Interviewer: The target is EsaB, a type VII secretion accessory factor from Staphylococcus aureus: MNQHVKVTFDFTNYNYGTYDLAVPAYLPIKNLIALVLDSLDISIFDVNTQIKVMTKGQLLVENDRLIDYQIADGDILKLL

The starting binder is a nanobody: QVQLVESGGGMVQPGGSLRLSCAASGFTFSDYVMSWVRRAPGKGPEWVSYILRAGGSKIYADSVKGRFTISRDNAKNTLYLQMNSLKPEDTALYYCARGNVFSEYGFDYWGQGTQVTVSS

A model of the two together, with the target as the first chain:
């Protein structure tokens, strides 16, 4: 059961932009952040493994998965 | 003319091992996150593993963690999957897939697959 979700990642806390991406909903947040940053060629030293879902006011941490929080297409995920 | 060609599949008894290879051509292999995806008979695709561009970070599905090892050789344009402690539920057609987070489904190219059959 492998699901991708079309979301906006917001890296503006780290002086990068926002990106509309299709990402695997089944990965732990820690791994998802690593996958996304590598795919975008973004290097962040000592990256925080916390994401705020701006459109829903939820906080997801290291071992949380998007699929378990019903993240939908169009949600905005901000790296804290 | 992106090409991904999987090999190394076969029949093996439970507890056995196989090593899959994927030969990549037609693109700069080192610029891409790569993945293994499998499809069991009558089932939809199941993601197995990702490996990041430089090969330092590897991500596994829970069902294979500790048994499978993904690796890449960027000088040889080749992706690998070492499969140990194989189980009947690992029986599937295994595909090498090129990651693209801008594509609609996260992958933009994959090969023909190589069959792995685990039965006693």

Where does it sit?

Designer: It covers EsaB's helix from Asn31 to Leu40, the strand around Ala22, the following loop and the N-terminus. All structures and binding outcomes here are computed predictions, not measurements.

Interviewer: Take L52F/Y105S. In CDR2, Leu52 rests against target Ala34, Leu35 and Asp38; in CDR3, Tyr105's backbone hydrogen-bonds to target His4.

Designer: Predicted affinity increases slightly, making this the incumbent, the design that subsequent candidates build on. Phe52 keeps the same partners, while Ser105 loses the bond. The ring may cover the helix better, though neither mutation is isolated.

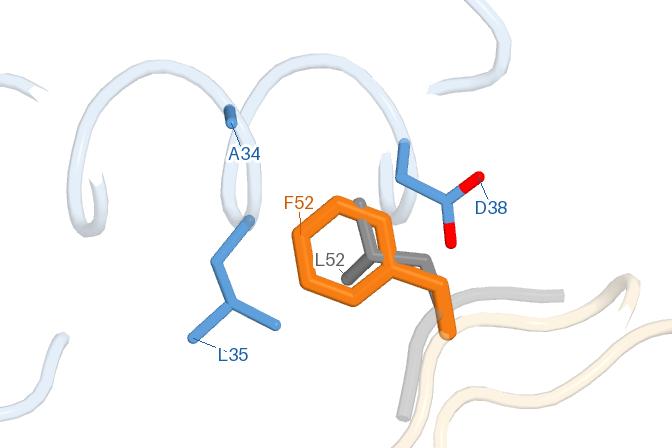
L52F beside target Ala34, Leu35 and Asp38, with the old side chain gray, the new orange and target residues blue. Here and below, any dashes link polar atoms that lie close in one sampled model; the discussion ignores those that don't recur across predictions.

Interviewer: What about V101L/E104S? In CDR3, Val101 touches target Leu21 and Ser39 and pairs backbones with Ala22; Glu104 forms a salt bridge with target Lys6.

Designer: Predicted affinity is essentially unchanged, so the incumbent stays. Leu101 additionally reaches target Val36, while Ser104 gives up the bridge. The effects may cancel.

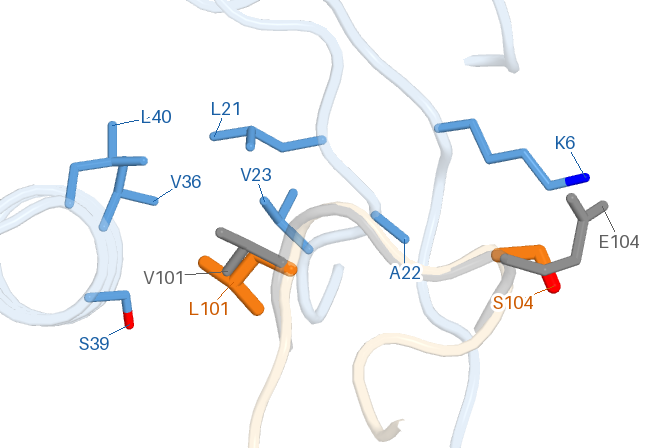
V101L/E104S with target Lys6, Leu21, Ala22 and Val36.

Interviewer: And R53Y/S105L? CDR2's Arg53 hydrogen-bonds to target Asp38 and forms salt bridges with it and Asp41; Ser105 grazes target His4 and Ala22.

Designer: This is predicted to impair binding severely and is dropped. No reliable pose emerges. Tyrosine cannot replace arginine's charge, a plausible cause, although Leu105 may contribute.

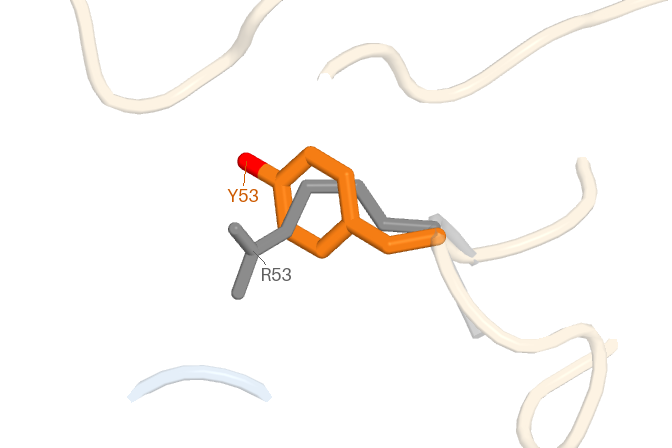
R53Y, with the two binders overlaid.

Interviewer: How does V33I/V101L/E104S/G106L fare? CDR1's Val33 touches target Leu35, Val101 and Glu104 sit as before, and Gly106 skims target His4 and Ala22.

Designer: Predicted affinity increases, and it becomes the incumbent. Ile33 stays on target Leu35, Leu101 adds target Val36, and Ser104's backbone bonds to target His4. Leu106 covers target His4, Ala22, Val23 and Pro24. Filling space that glycine leaves empty probably helps, but no single mutation can take the credit.

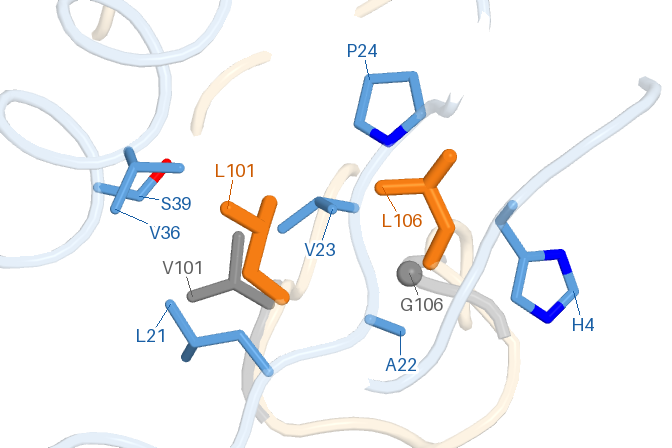
V101L/G106L with target His4, Leu21, Pro24 and Val36.

Interviewer: Consider D31S/I33V/L101P/L106I. Asp31 has no steady partner; the other three make the contacts just described.

Designer: Predicted affinity decreases sharply, with no dependable complex, and the incumbent stands. Proline lacks an amide hydrogen and restricts the backbone, so it may disrupt pairing with target Ala22.

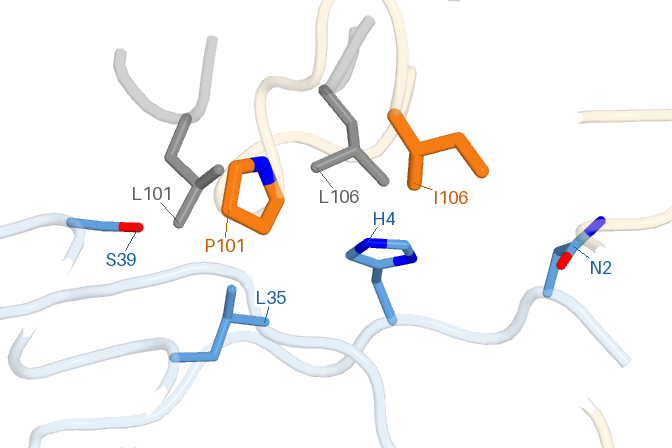
L101P/L106I, binders overlaid, with target Asn2, His4, Leu35 and Ser39.

Interviewer: What of R53N/F107V? Arg53 holds the two target aspartates, while Phe107 has no lasting contact.

Designer: The pair is predicted to impair binding greatly and is discarded. Its placement is uncertain, but short, neutral asparagine cannot form those salt bridges, which may be the reason.

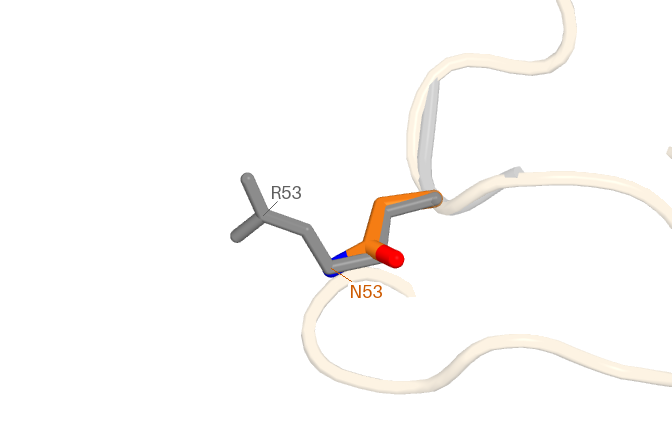
R53N, with the two binders overlaid.

Interviewer: And I59H/S103Y? CDR2's Ile59 lies against target Leu27 and Asn31; Ser103 brushes target Ala22.

Designer: Predicted affinity decreases steeply, so neither is kept. Without a trustworthy pose, I can only suggest that polar histidine suits target Leu27 poorly, or that tyrosine crowds CDR3.

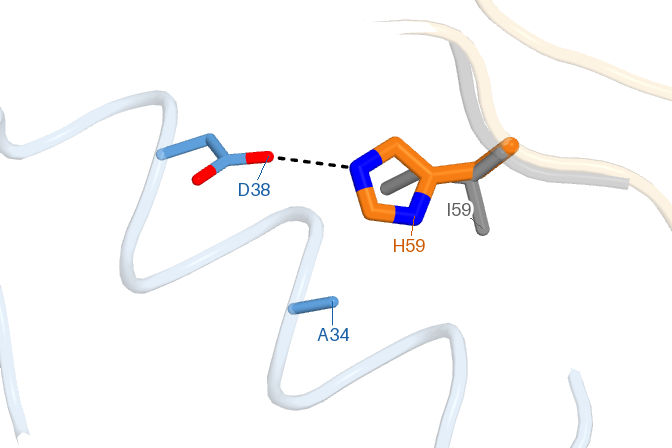
I59H, binders overlaid, with target Ala34 and Asp38.

Interviewer: Take L101V/S104E/S105G/L106G. Leu101 contacts target Leu21, Val36 and Ser39; Ser104 bonds to target His4, which Ser105 grazes; Leu106 covers target His4 and Ala22 through Pro24.

Designer: This candidate is predicted to impair binding and is set aside. Val101 no longer reaches target Val36, Gly106 makes little contact, and binder Tyr50 loses target Pro24 and Leu27. Reduced hydrophobic burial is the likely cost.

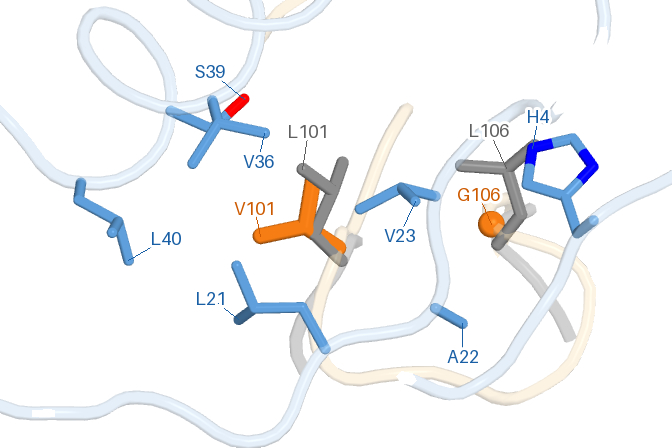
L101V/L106G with target His4, Leu21, Ala22 and Val36.

Interviewer: How about I33V/S104E, where Ile33 touches target Leu35 and Ser104 bonds to target His4?

Designer: Predicted affinity holds about level, and the incumbent remains. Both contacts survive, and Glu104 adds a salt bridge to target Lys6. That attraction may only repay the cost of shedding water.

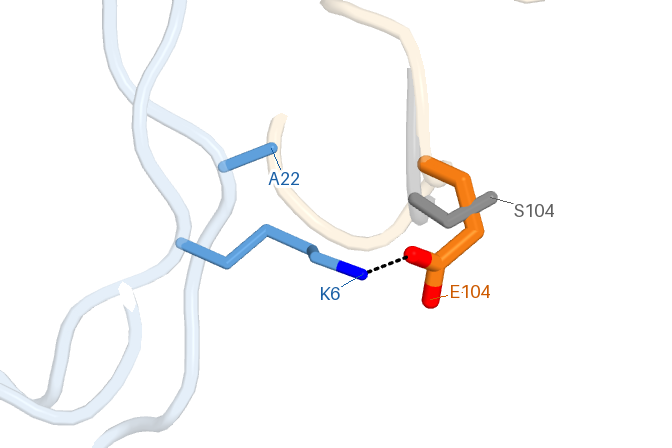
S104E with target Lys6 and Ala22.

Interviewer: And I33V/L101P? Ile33 meets target Leu35, while Leu101 sits between the target's helix and strand, bonded to its Ala22.

Designer: Predicted affinity decreases drastically, leaving no credible pose, and the candidate is dropped. Since Val33 is tolerated elsewhere, proline is the likely culprit, presumably by spoiling the backbone pairing.

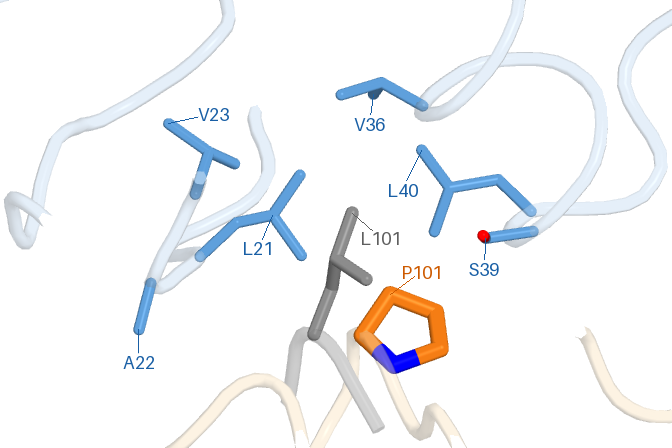
L101P with target Leu21, Ala22, Val36 and Ser39.

Interviewer: What does D31S/G99V do? Neither Asp31 in CDR1 nor Gly99 in CDR3 steadily touches EsaB.

Designer: It is predicted to improve binding and becomes the incumbent. Neither new residue makes steady contact, so any explanation is indirect. Binder Ile33 gains target Asp38 and Ser39, and Leu101 gains target Leu35. Valine may stiffen CDR3, or removing aspartate may ease repulsion from the acidic helix.

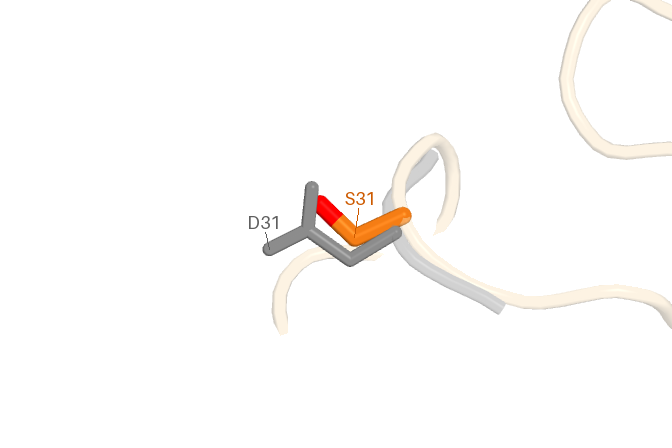
D31S, with no target residue near enough to draw.

Interviewer: Consider F52L/L101V/S104E/L106G. Phe52 lies on the target helix, Leu101 between helix and strand, Ser104 bonds to target His4, and Leu106 touches target His4 and Pro24.

Designer: There is little change in predicted affinity, so the incumbent stays. Leu52 keeps its partners, while Val101 and Gly106 shed contacts. Glu104 bridges to target Lys6 and binder Phe107 meets target His4, which may compensate.

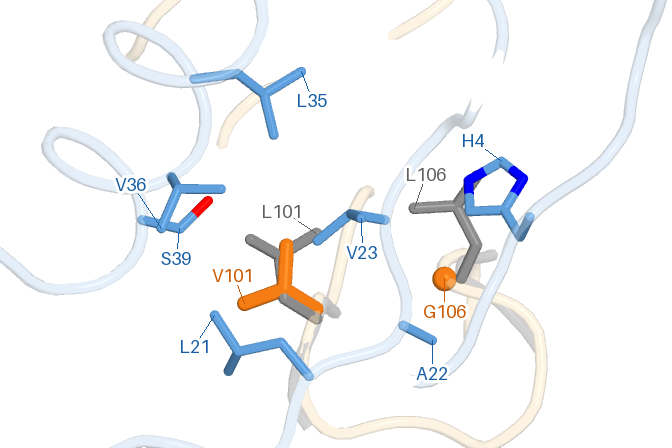
L101V/L106G with target His4, Leu21, Leu35 and Val36.

Interviewer: What about Y50L/R53H/L101W/S105N? Tyr50 touches target Pro24, Leu27 and Leu35 and hydrogen-bonds to Tyr26. Arg53 holds the aspartates, Leu101 sits between helix and strand, and Ser105 makes only glancing contact.

Designer: Together they are predicted to impair binding severely, and none is kept. No convincing pose remains. Three well-connected positions change at once, so lost bonds and crowding by tryptophan are both possible causes.

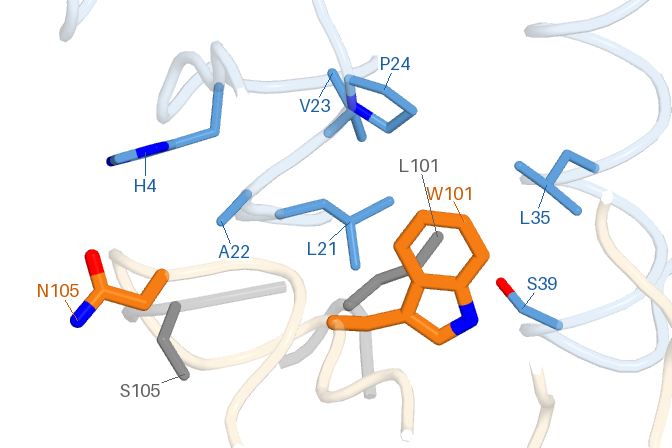
L101W/S105N with target His4, Leu21, Ala22 and Leu35.

Interviewer: And S104W/S105H? Ser104's backbone bonds to target His4; Ser105 skims target His4 and Ala22.

Designer: Predicted affinity hardly moves, leaving the incumbent in place. Trp104 retains the bond and leans on target Lys6, while His105 stays peripheral. A backbone interaction probably explains why such different side chains fit at 104.

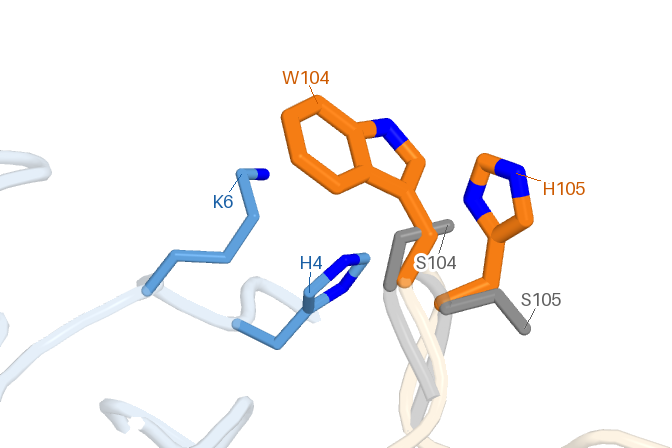
S104W/S105H with target His4 and Lys6.

Interviewer: Take R53N/I59Y/S104F/L106W. On the target, these positions respectively contact Asp38 and Asp41, Leu27 and Asn31, His4, and His4 and Pro24.

Designer: A large decrease in predicted affinity rules it out. The geometry is unresolved, but losing Arg53's charge is again a suspect, alongside three bulky new rings.

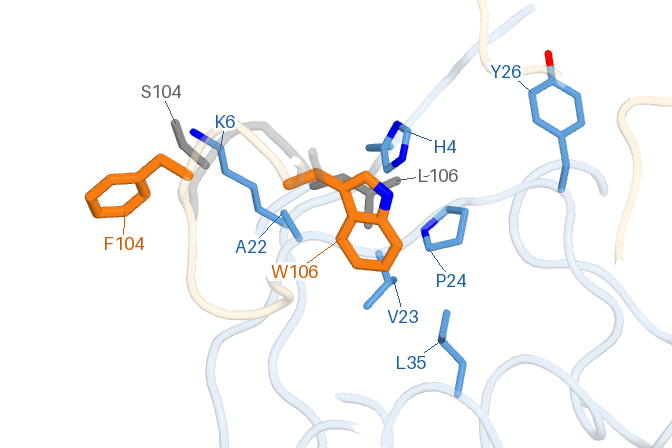
S104F/L106W with target His4, Lys6, Ala22 and Pro24.

Interviewer: How does S31D/F52L/L101V/L106G fare? Ser31 has no steady partner, Phe52 and Leu101 both touch target Leu35 and its neighbors, and Leu106 meets target His4 and Pro24.

Designer: Predicted affinity decreases, and the incumbent holds. Val101 and Gly106 lose packing, and Ser104 loses its bond to target His4. The similar candidate with unchanged predicted affinity has Ser31 and Glu104, so Asp31, the missing salt bridge, or both may matter here.

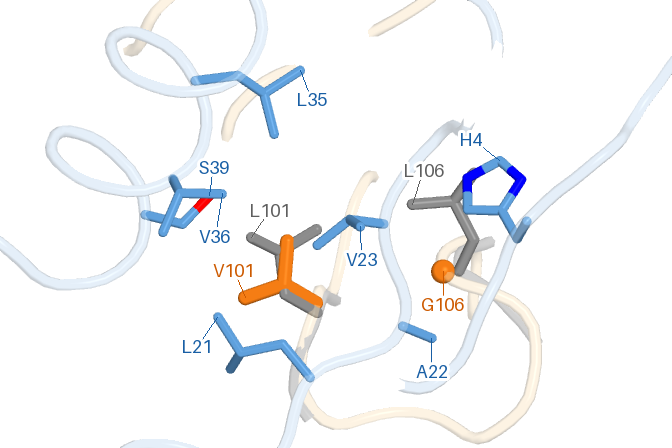
L101V/L106G with target His4, Ala22, Leu35 and Val36.

Interviewer: And F52W/I59S/F102I/S105E? Phe52 covers target Ala34, Leu35 and Asp38; Ile59, target Leu27 and Asn31; Phe102, target Leu21 and Leu40. Ser105 is peripheral.

Designer: This is predicted to impair binding and is not adopted. Trp52 adds a hydrogen bond to target Ala34's backbone, but Ser59 and Ile102 scarcely reach EsaB, and Glu105 stays marginal. The lost packing probably outweighs the new bond.

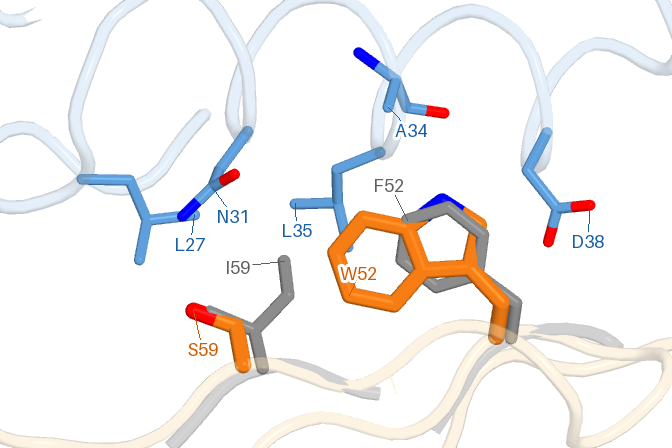
F52W/I59S with target Leu27, Asn31, Ala34, Leu35 and Asp38.

Interviewer: Which candidate is best overall?

Designer: The one carrying D31S/V33I/L52F/G99V/V101L/E104S/Y105S/G106L. Its predicted affinity increases greatly over the start, and its interface is confidently modeled. Its sequence is: QVQLVESGGGMVQPGGSLRLSCAASGFTFSSYIMSWVRRAPGKGPEWVSYIFRAGGSKIYADSVKGRFTISRDNAKNTLYLQMNSLKPEDTALYYCARVNLFSSSLFDYWGQGTQVTVSS

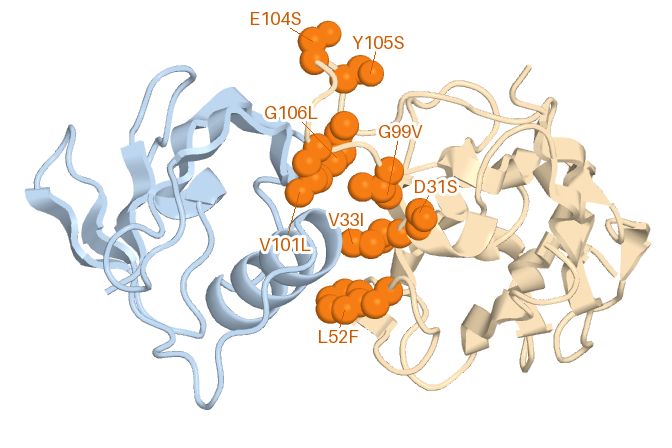
The whole complex, with EsaB pale blue, the nanobody pale orange and side chains that differ from the start as orange spheres.

Interviewer: So what does EsaB want from a binder?

Designer: The predictions favor broad hydrophobic coverage beside a charged anchor, with binder Arg53 facing target Asp38 and Asp41. Aromatic Trp47, Tyr50 and Phe52, with aliphatic Ile33 and Ile59, cover the target surface around Tyr26, Leu27 and Leu35.

In CDR3, they favor leucine or valine at 101, pairing backbones with target Ala22, plus Phe102 against target Leu21 and Leu40. Leu106 over target His4 and Pro24 appears useful but not essential. Binder Ser31 and Val99 are favored as a pair, while 104 and 105 accept varied side chains.

They argue most clearly against proline at 101. Replacing Arg53 or Ile59, or shrinking Phe102, also looks best avoided, though that evidence comes only from combined mutations.